# Shaping a nanobody against a tetratricopeptide repeat protein

The starting design was a 126-residue nanobody, modelled against a tetratricopeptide repeat protein from Orientia tsutsugamushi. Every structure and binding outcome described here was computed rather than measured.

Target sequence: MFKYRPDFLDAYNNKGTALYILEQYQDAIENFDFDIKYQPDFSDAYNNKGIALNKLRQHQEAVESCNLAIKYDSDNVYAYQLANELAKKIKKSNLRIITD

Starting nanobody: QVQLQESGGGLVMTGGSLRLSCAVSGRSFDFYDMAWFRQAPGKEREFVSGMYIIFGSTYSADSVKDRFTISRDKTKNTVYLQMNSLKPEDTAVYYCAARDLFSSSGLWRPSNMAYWGQGTQVTVSS

Structure prediction before any mutation:
Amino acid sequence: MFKYRPDFLDAYNNKGTALYILEQYQDAIENFDFDIKYQPDFSDAYNNKGIALNKLRQHQEAVESCNLAIKYDSDNVYAYQLANELAKKIKKSNLRIITD
Amino acid sequence: QVQLQESGGGLVMTGGSLRLSCAVSGRSFDFYDMAWFRQAPGKEREFVSGMYIIFGSTYSADSVKDRFTISRDKTKNTVYLQMNSLKPEDTAVYYCAARDLFSSSGLWRPSNMAYWGQGTQVTVSS
């Protein structure tokens, strides 16, 4: 069905996803951070972290994570959706628009 | 275990409109990205319109982006495809599809979808 990753990396992603669904966003981020630690160029982990950071309203950190997701996979559609959402929230709060 | 059931297909004249429904049962659609695909006779199944559930953002294929709109009604756990300015080229079986959160790169390919409805026929006549 899905292409596998090494067992322990999939476990961190799966646990982070489950925690995100339970609205435990900080704990989800910890699991995505473990995923990043062991595979630092895995675009999806940065995107998933950025989505959770956005839920915590930590918008600057979410932008940093989103940029890394795009850096490591310029075809990561979720990362561009996240970027669009962050731009709206920053503009809505009268913060500078982050577009780089 | 999620189940998808399409409805609303039928015969419509060129230039007309039609709204398809996809009833989601077994689980809330809040756990899935949702999409519409279509398949004309002798052709491969192709993406029509999709919704990223996390942000509610939508994307439609270039061939339909100004004419078709995906939407949802949370109280009915139902996803819709509003089809306007229909053309004979839109004649196809239309499928509702779903995929789990964080399970793909976000591309709208048939291979990236995990759950499918049975389809509903749309026929656009001259």
């Amino acid at each position: 069905m899905f292409k596998y990753r090494p067992d322990f990396l999939d476990a961190y992603n799966n646990k982070g996803t489950a925690l995100y669904i339970l609205e435990q966003y900080q704990d989800a981020i910890e699991n995505f951070d473990f995923d990043i630690k062991y595979q630092p160029d895995f675009s999806d982990a940065y995107n998933n972290k950025g989505i959770a950071l956005n839920k915590l309203r930590q918008h600057q950190e979410a932008v940093e994570s989103c940029n890394l997701a795009i850096k490591y996979d310029s075809d990561n559609v979720y990362a561009y959706q996240l970027a669009n959402e962050l731009a709206k929230k920053i503009k809505k709060s009268n913060l500078r628009i982050i577009t780089d | 275990q999620v189940q998808l059931q399409e409805s609303g297909g039928g015969l419509v004249m060129t230039g007309g409109s039609l709204r398809l429904s996809c009833a989601v049962s077994g689980r809330s659609f809040d756990f899935y990205d949702m999409a519409w695909f279509r398949q004309a006779p002798g052709k491969e199944r192709e993406f029509v319109s999709g919704m990223y559930i996390i942000f509610g953002s939508t994307y439609s294929a270039d061939s339909v982006k100004d004419r078709f709109t995906i939407s949802r009604d949370k109280t009915k756990n139902t996803v819709y495809l509003q089809m306007n300015s229909l053309k004979p080229e839109d004649t196809a079986v239309y499928y509702c599809a779903a995929r789990d959160l964080f399970s793909s790169s976000g591309l709208w390919r048939p291979s990236n979808m995990a759950y499918w409805g049975q389809g509903t026929q749309v026929t656009v006549s001259s």

Numbering is sequential along each chain, with no antibody scheme applied.

The nanobody sat on a largely helical surface. In CDR1, F31 touched target I21 and D33 hydrogen-bonded to target Y78. In CDR2, Y52, I54 and F55 covered target I51, V77, Y78, Q81, L82 and E85. In CDR3, R99 bonded to target Y78, while F102 nestled among target T17, Y20, F32, N48 and I51.

## Round 1: S104N+S105G

This variant's predicted affinity seemed about the same as the starting design's. Both CDR3 positions gained backbone hydrogen bonds to target D44, but binder I54 and L107 lost their hydrophobic contacts. Gains and losses may have cancelled.

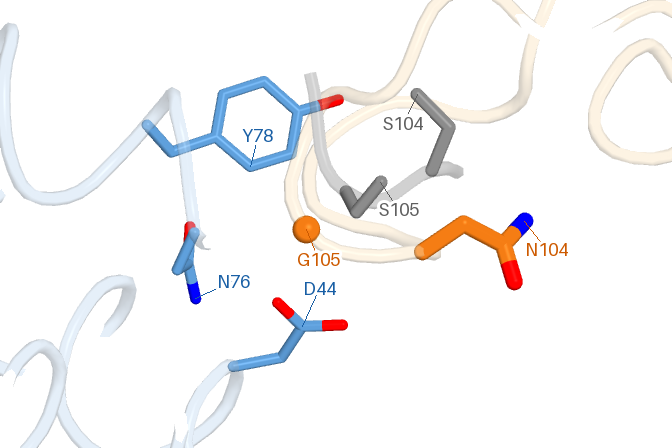
S104N and S105G near target D44, N76 and Y78, with old side chains gray, new ones orange and target residues blue. Only one of the repeated predictions is pictured each time, with dashes for its possible hydrogen bonds; the text follows the consensus of the predictions, so the two can differ.

## Round 2: L107K

L107K brought no real change in predicted binding. The CDR3 leucine had rested on target V77, whereas lysine lay against target D75 without forming a salt bridge. The starting design remained the running best.

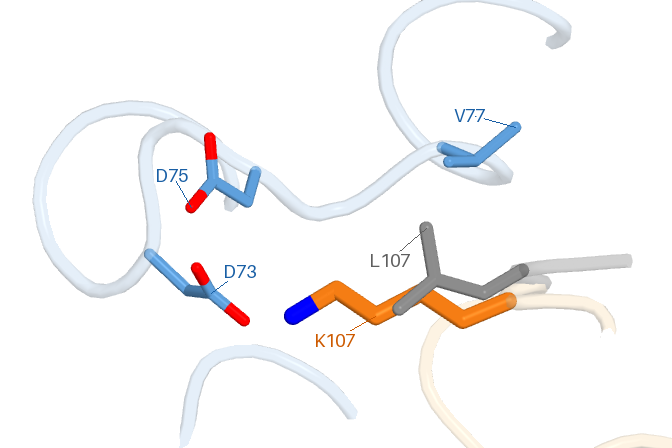
L107K beside target D73, D75 and V77.

## Round 3: R99M+S105G+L107K

Under these CDR3 swaps, the modelled interface became stronger, giving a new running best. Methionine gave up arginine's hydrogen bond to target Y78, which now bonded to the backbone of binder F102 and S103. G105 bonded to target D44, and K107 formed a salt bridge with target D73.

Removing arginine and admitting a flexible glycine may have let the loop settle closer, although no single swap could be credited.

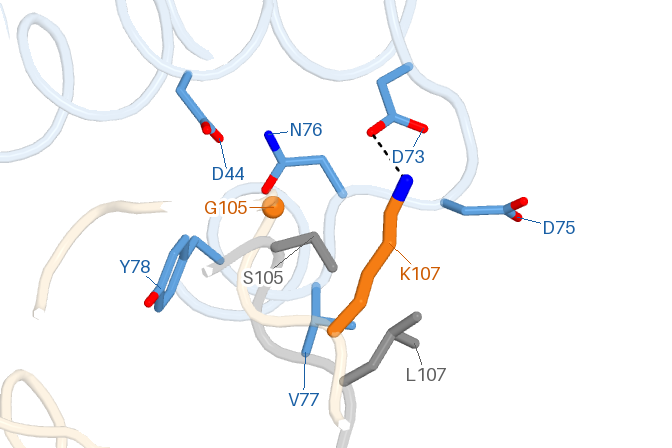
S105G and L107K among target D44, D73, D75, N76, V77 and Y78.

## Round 4: G106D

The effect of G106D on predicted binding was strongly unfavorable. The CDR3 glycine had only grazed target V77 and Y78, and the variant could not be placed reliably. Aspartate may have crowded the turn or been repelled by nearby target D75.

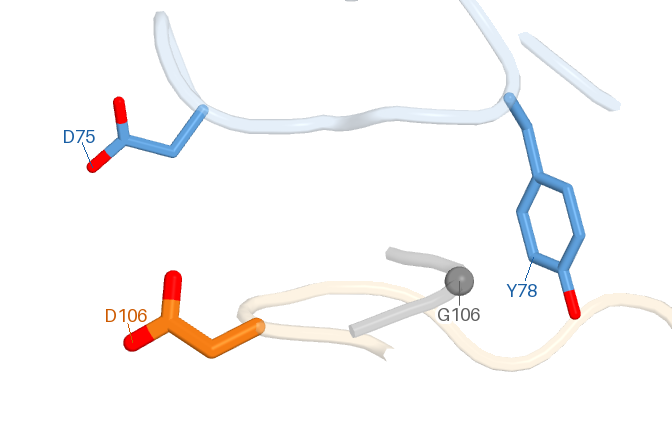
G106D near target D75 and Y78, with the variant laid onto the earlier design's pose.

## Round 5: Y52F+G105L

Y52F+G105L was predicted to bind far more loosely than the running best. Phenylalanine kept the tyrosine's partners. Leucine added packing around target D44, but binder residues 102–104 lost backbone bonds to target Y78 and D44. Bulk at 105 plausibly displaced the loop, though the missing tyrosine hydroxyl could also have mattered.

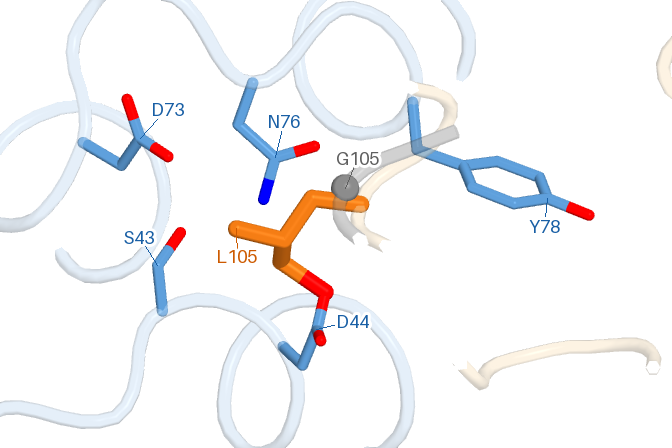
G105L against target S43, D44, D73, N76 and Y78.

## Round 6: S104D+K107E

Incorporating S104D+K107E sharply reduced predicted affinity. The nanobody adopted a different pose, pairing D104 with target K89 and E107 with target K55. Both positions had previously faced target aspartates, so charge repulsion probably disfavored the original placement.

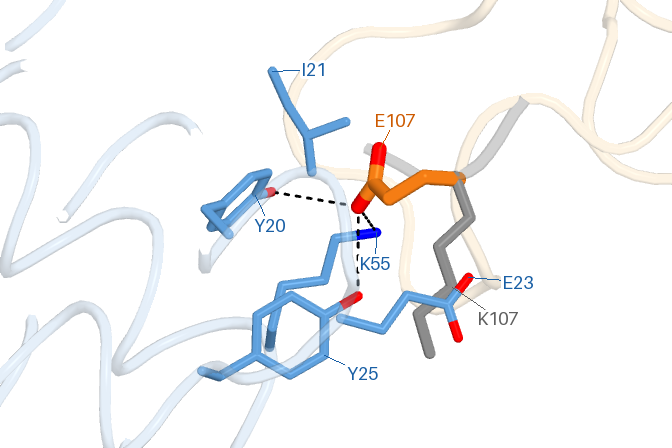
K107E near target Y20, I21, E23, Y25 and K55, with the old binder laid onto the new pose.

## Round 7: S111E

With S111E, computed affinity appeared level with the running best. Neither serine nor glutamate at this CDR3 position touched the target consistently, which probably explained why the charge was tolerated. The swap was not kept.

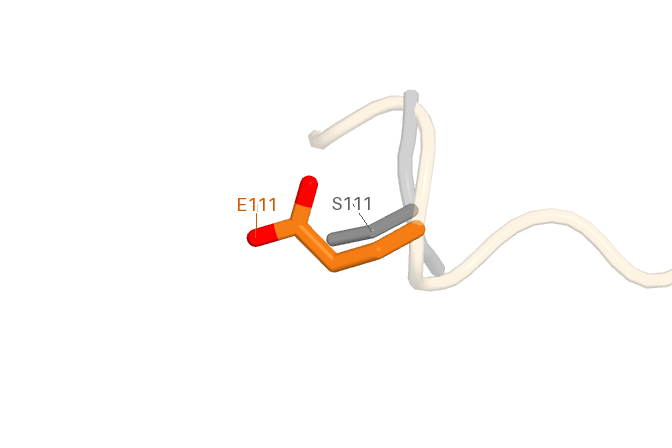
S111E, with no target residue close enough to be drawn.

## Round 8: L101I+G105S+K107L

L101I+G105S+K107L made a worse binder in the prediction. Residue 101 shifted from target I21 to T17. The two reversions gave up the salt bridge to target D73 and the bond from 105 to target D44, and the loop lost further backbone bonds to target D44 and Y78. Much of the network from round 3 had come undone.

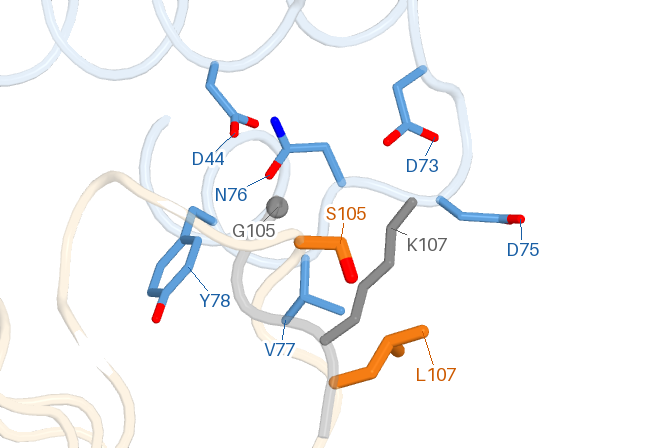
G105S and K107L among target D44, D73, D75, N76, V77 and Y78.

## Round 9: F55Y+F102I

Under F55Y+F102I, the modelled interface weakened. The more polar tyrosine lost contact with target L82. Isoleucine stayed in the pocket but no longer touched target Y20 or bonded to target N13, and binder S103 released target Y78. Branching next to the backbone may have suited the loop poorly, but either swap could have been responsible.

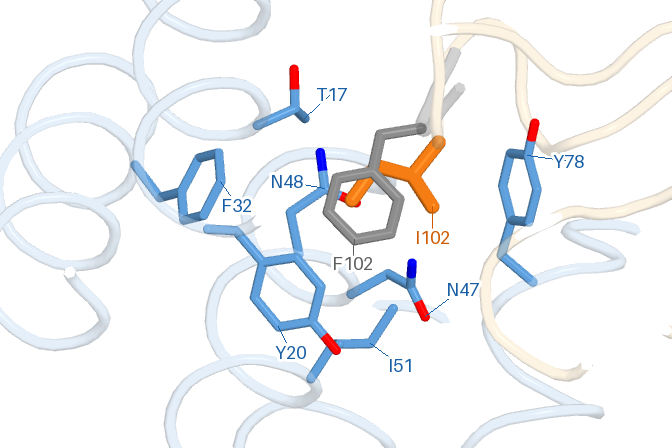
F102I among target T17, Y20, F32, N47, N48, I51 and Y78.

## Round 10: S103G+G105Y

This pair was highly unfavorable for predicted binding. Tyrosine reached target F42 and D44, but binder residues 102 and 103 lost their bonds to target Y78, and S104 its bond to target D44. As in round 5, a large residue at 105 accompanied a disrupted loop, which the new glycine may have loosened further.

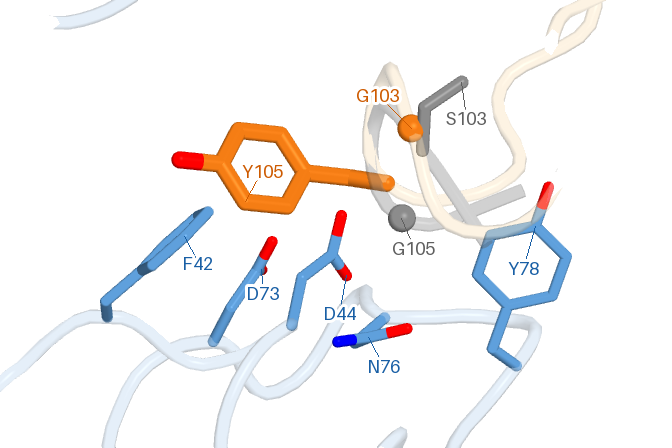
G105Y and S103G near target F42, D44, D73, N76 and Y78.

## Round 11: Y52K+I54L+F55Y

This variant was expected to bind much less tightly than the running best. Each CDR2 position lost a target partner: Q81 for residue 52, Y20 for 54 and L82 for 55. The new side chains apparently covered these helices less completely.

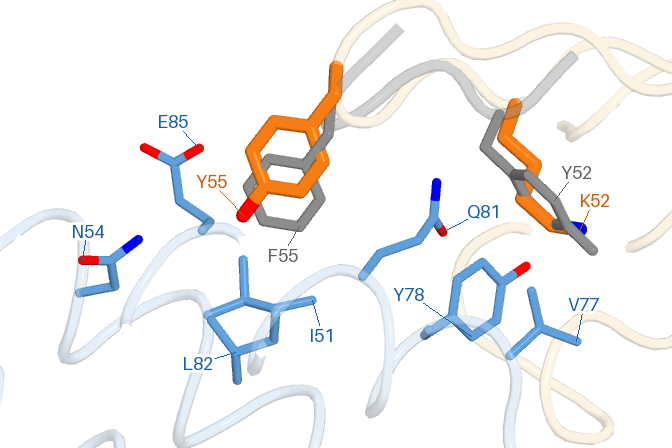
F55Y and Y52K near target I51, N54, V77, Y78, Q81, L82 and E85.

## Round 12: Y52I

Introducing Y52I lowered predicted affinity. Tyrosine had spanned target V77, Y78 and Q81, while isoleucine reached only Y78. New contacts elsewhere, including a hydrogen bond from binder Y59 to target Q81, evidently did not replace the broad ring.

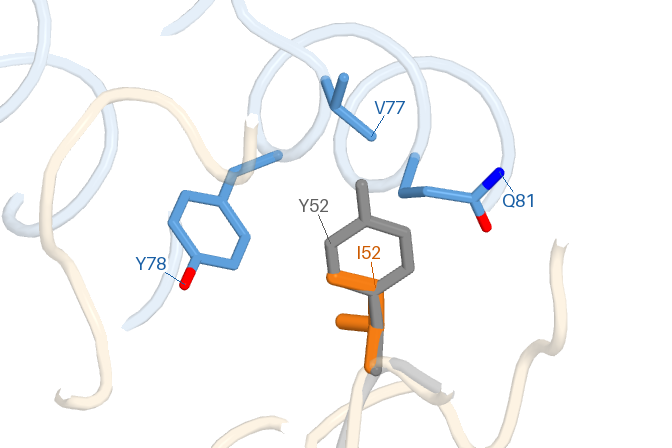
Y52I beside target V77, Y78 and Q81.

## Round 13: I53T+S104N

I53T+S104N appeared to have higher computed affinity and became the running best. Residue 53, in CDR2, made no lasting target contact in either form, and N104 kept serine's backbone bond to target D44. The contacts did not explain the gain, and neither swap was tested alone.

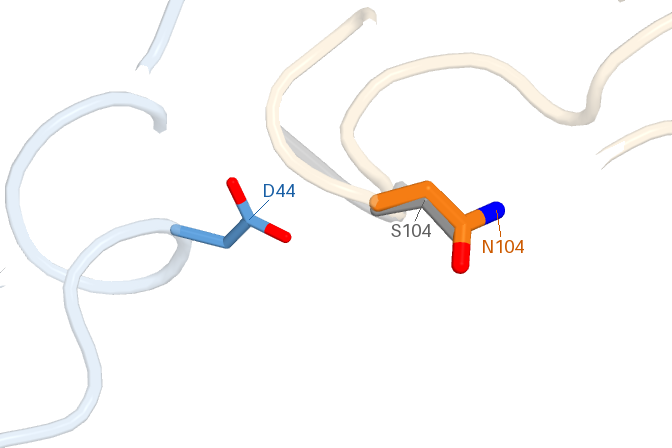
S104N beside target D44.

## Round 14: F102L

F102L gave a better predicted binder and was carried forward. Leucine relinquished target Y20 and F32 but kept T17, N48 and I51, packed against target Y78 and added a backbone bond to target N13. A smaller side chain, without isoleucine's branch beside the backbone, may have seated the loop more comfortably.

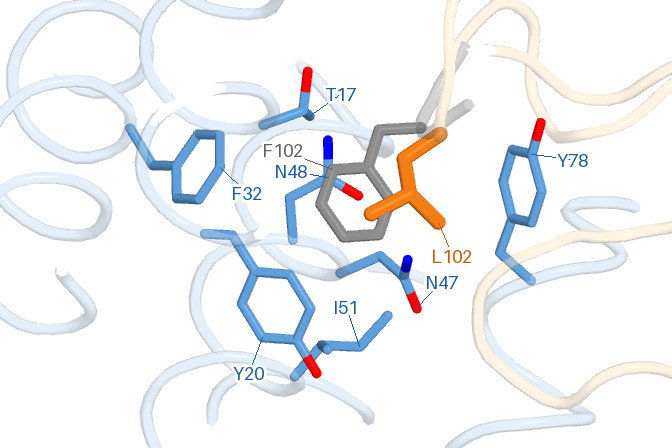
F102L among target T17, Y20, F32, N47, N48, I51 and Y78.

## Round 15: N104Q

Under N104Q, the modelled interface was neither stronger nor weaker, so asparagine stayed. The bond to target D44 persisted. Because it involved the backbone, a longer neutral side chain presumably mattered little.

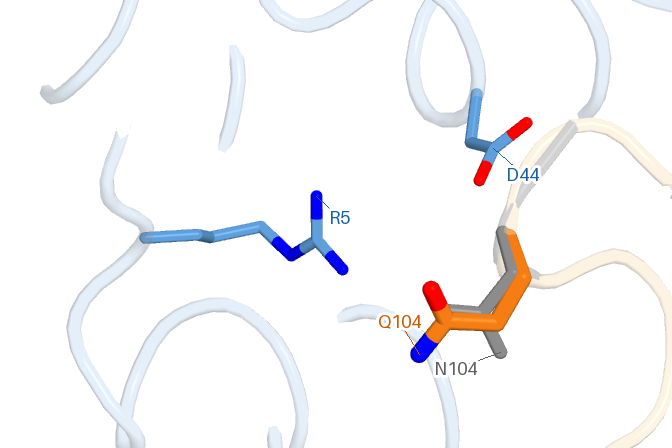
N104Q near target R5 and D44.

## Round 16: L102F+S111E

L102F+S111E was unfavorable for predicted binding. Phenylalanine regained target Y20 and F32, but binder F31 and D33 lost packing on target A18 and Y78, respectively. E111 again stayed clear of the target, making the restored ring the likelier cause.

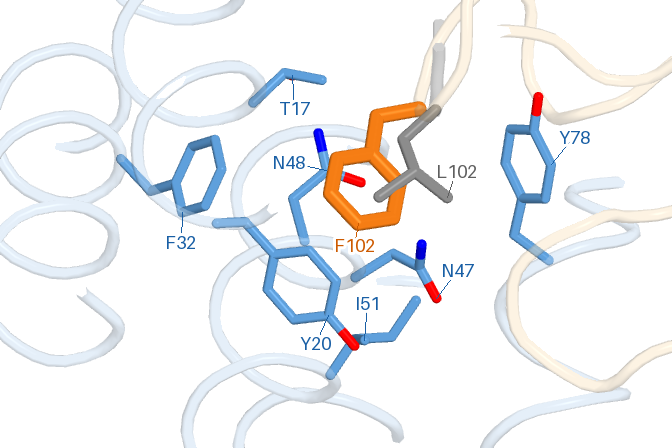
L102F among target T17, Y20, F32, N47, N48, I51 and Y78.

## Round 17: I54V+L102F

I54V+L102F was predicted to bind more loosely than the running best. The shorter valine lost target Y20, and binder F55 lost target I51. With phenylalanine at 102, binder F31 again withdrew from target A18, suggesting that the ring hindered CDR1's approach.

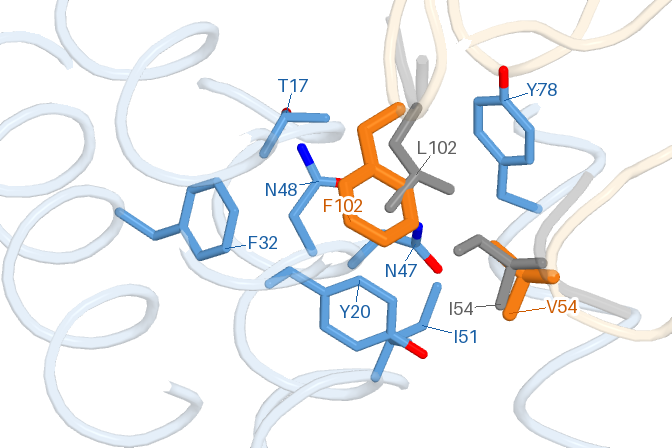
L102F and I54V near target T17, Y20, F32, N47, N48, I51 and Y78.

## The final design

The overall best emerged in round 14 and carried I53T+R99M+F102L+S104N+S105G+L107K. It was predicted to bind far better than the start, with a confidently modelled interface.

Final nanobody: QVQLQESGGGLVMTGGSLRLSCAVSGRSFDFYDMAWFRQAPGKEREFVSGMYTIFGSTYSADSVKDRFTISRDKTKNTVYLQMNSLKPEDTAVYYCAAMDLLSNGGKWRPSNMAYWGQGTQVTVSS

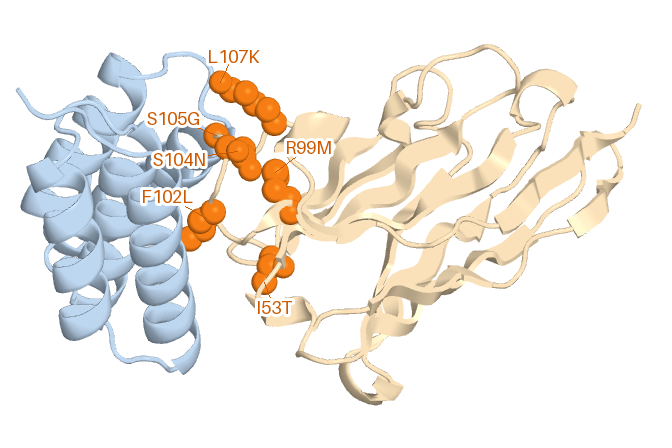
The whole final complex, with the target pale blue, the binder pale orange and side chains that differ from the start as orange spheres.

## What this target wants

The predictions favored a close-fitting CDR3 whose backbone, at binder positions 102–105, hydrogen-bonded to target N13, D44, N48, V77 and Y78. Leucine at 102 suited the pocket around target T17 and I51 better than phenylalanine. The favored loop also had a neutral polar residue at 104, glycines at 105 and 106, and, alongside M99, a lysine at 107 facing target D73 and D75.

Around that loop, the best models retained binder F31 and L101 on target I21, and binder D33 bonded to target Y78. In CDR2 they kept the broad ring of Y52 over target V77, Y78 and Q81, with hydrophobic I54 and F55 covering target Y20, I51 and L82.

The predictions argued against acidic residues near the target's aspartates, bulk at binder position 105, and smaller or more polar replacements at the CDR2 packing positions, although many of these were tested only in combination. Extra side-chain packing did not pay when it came at the expense of the loop's backbone bonds.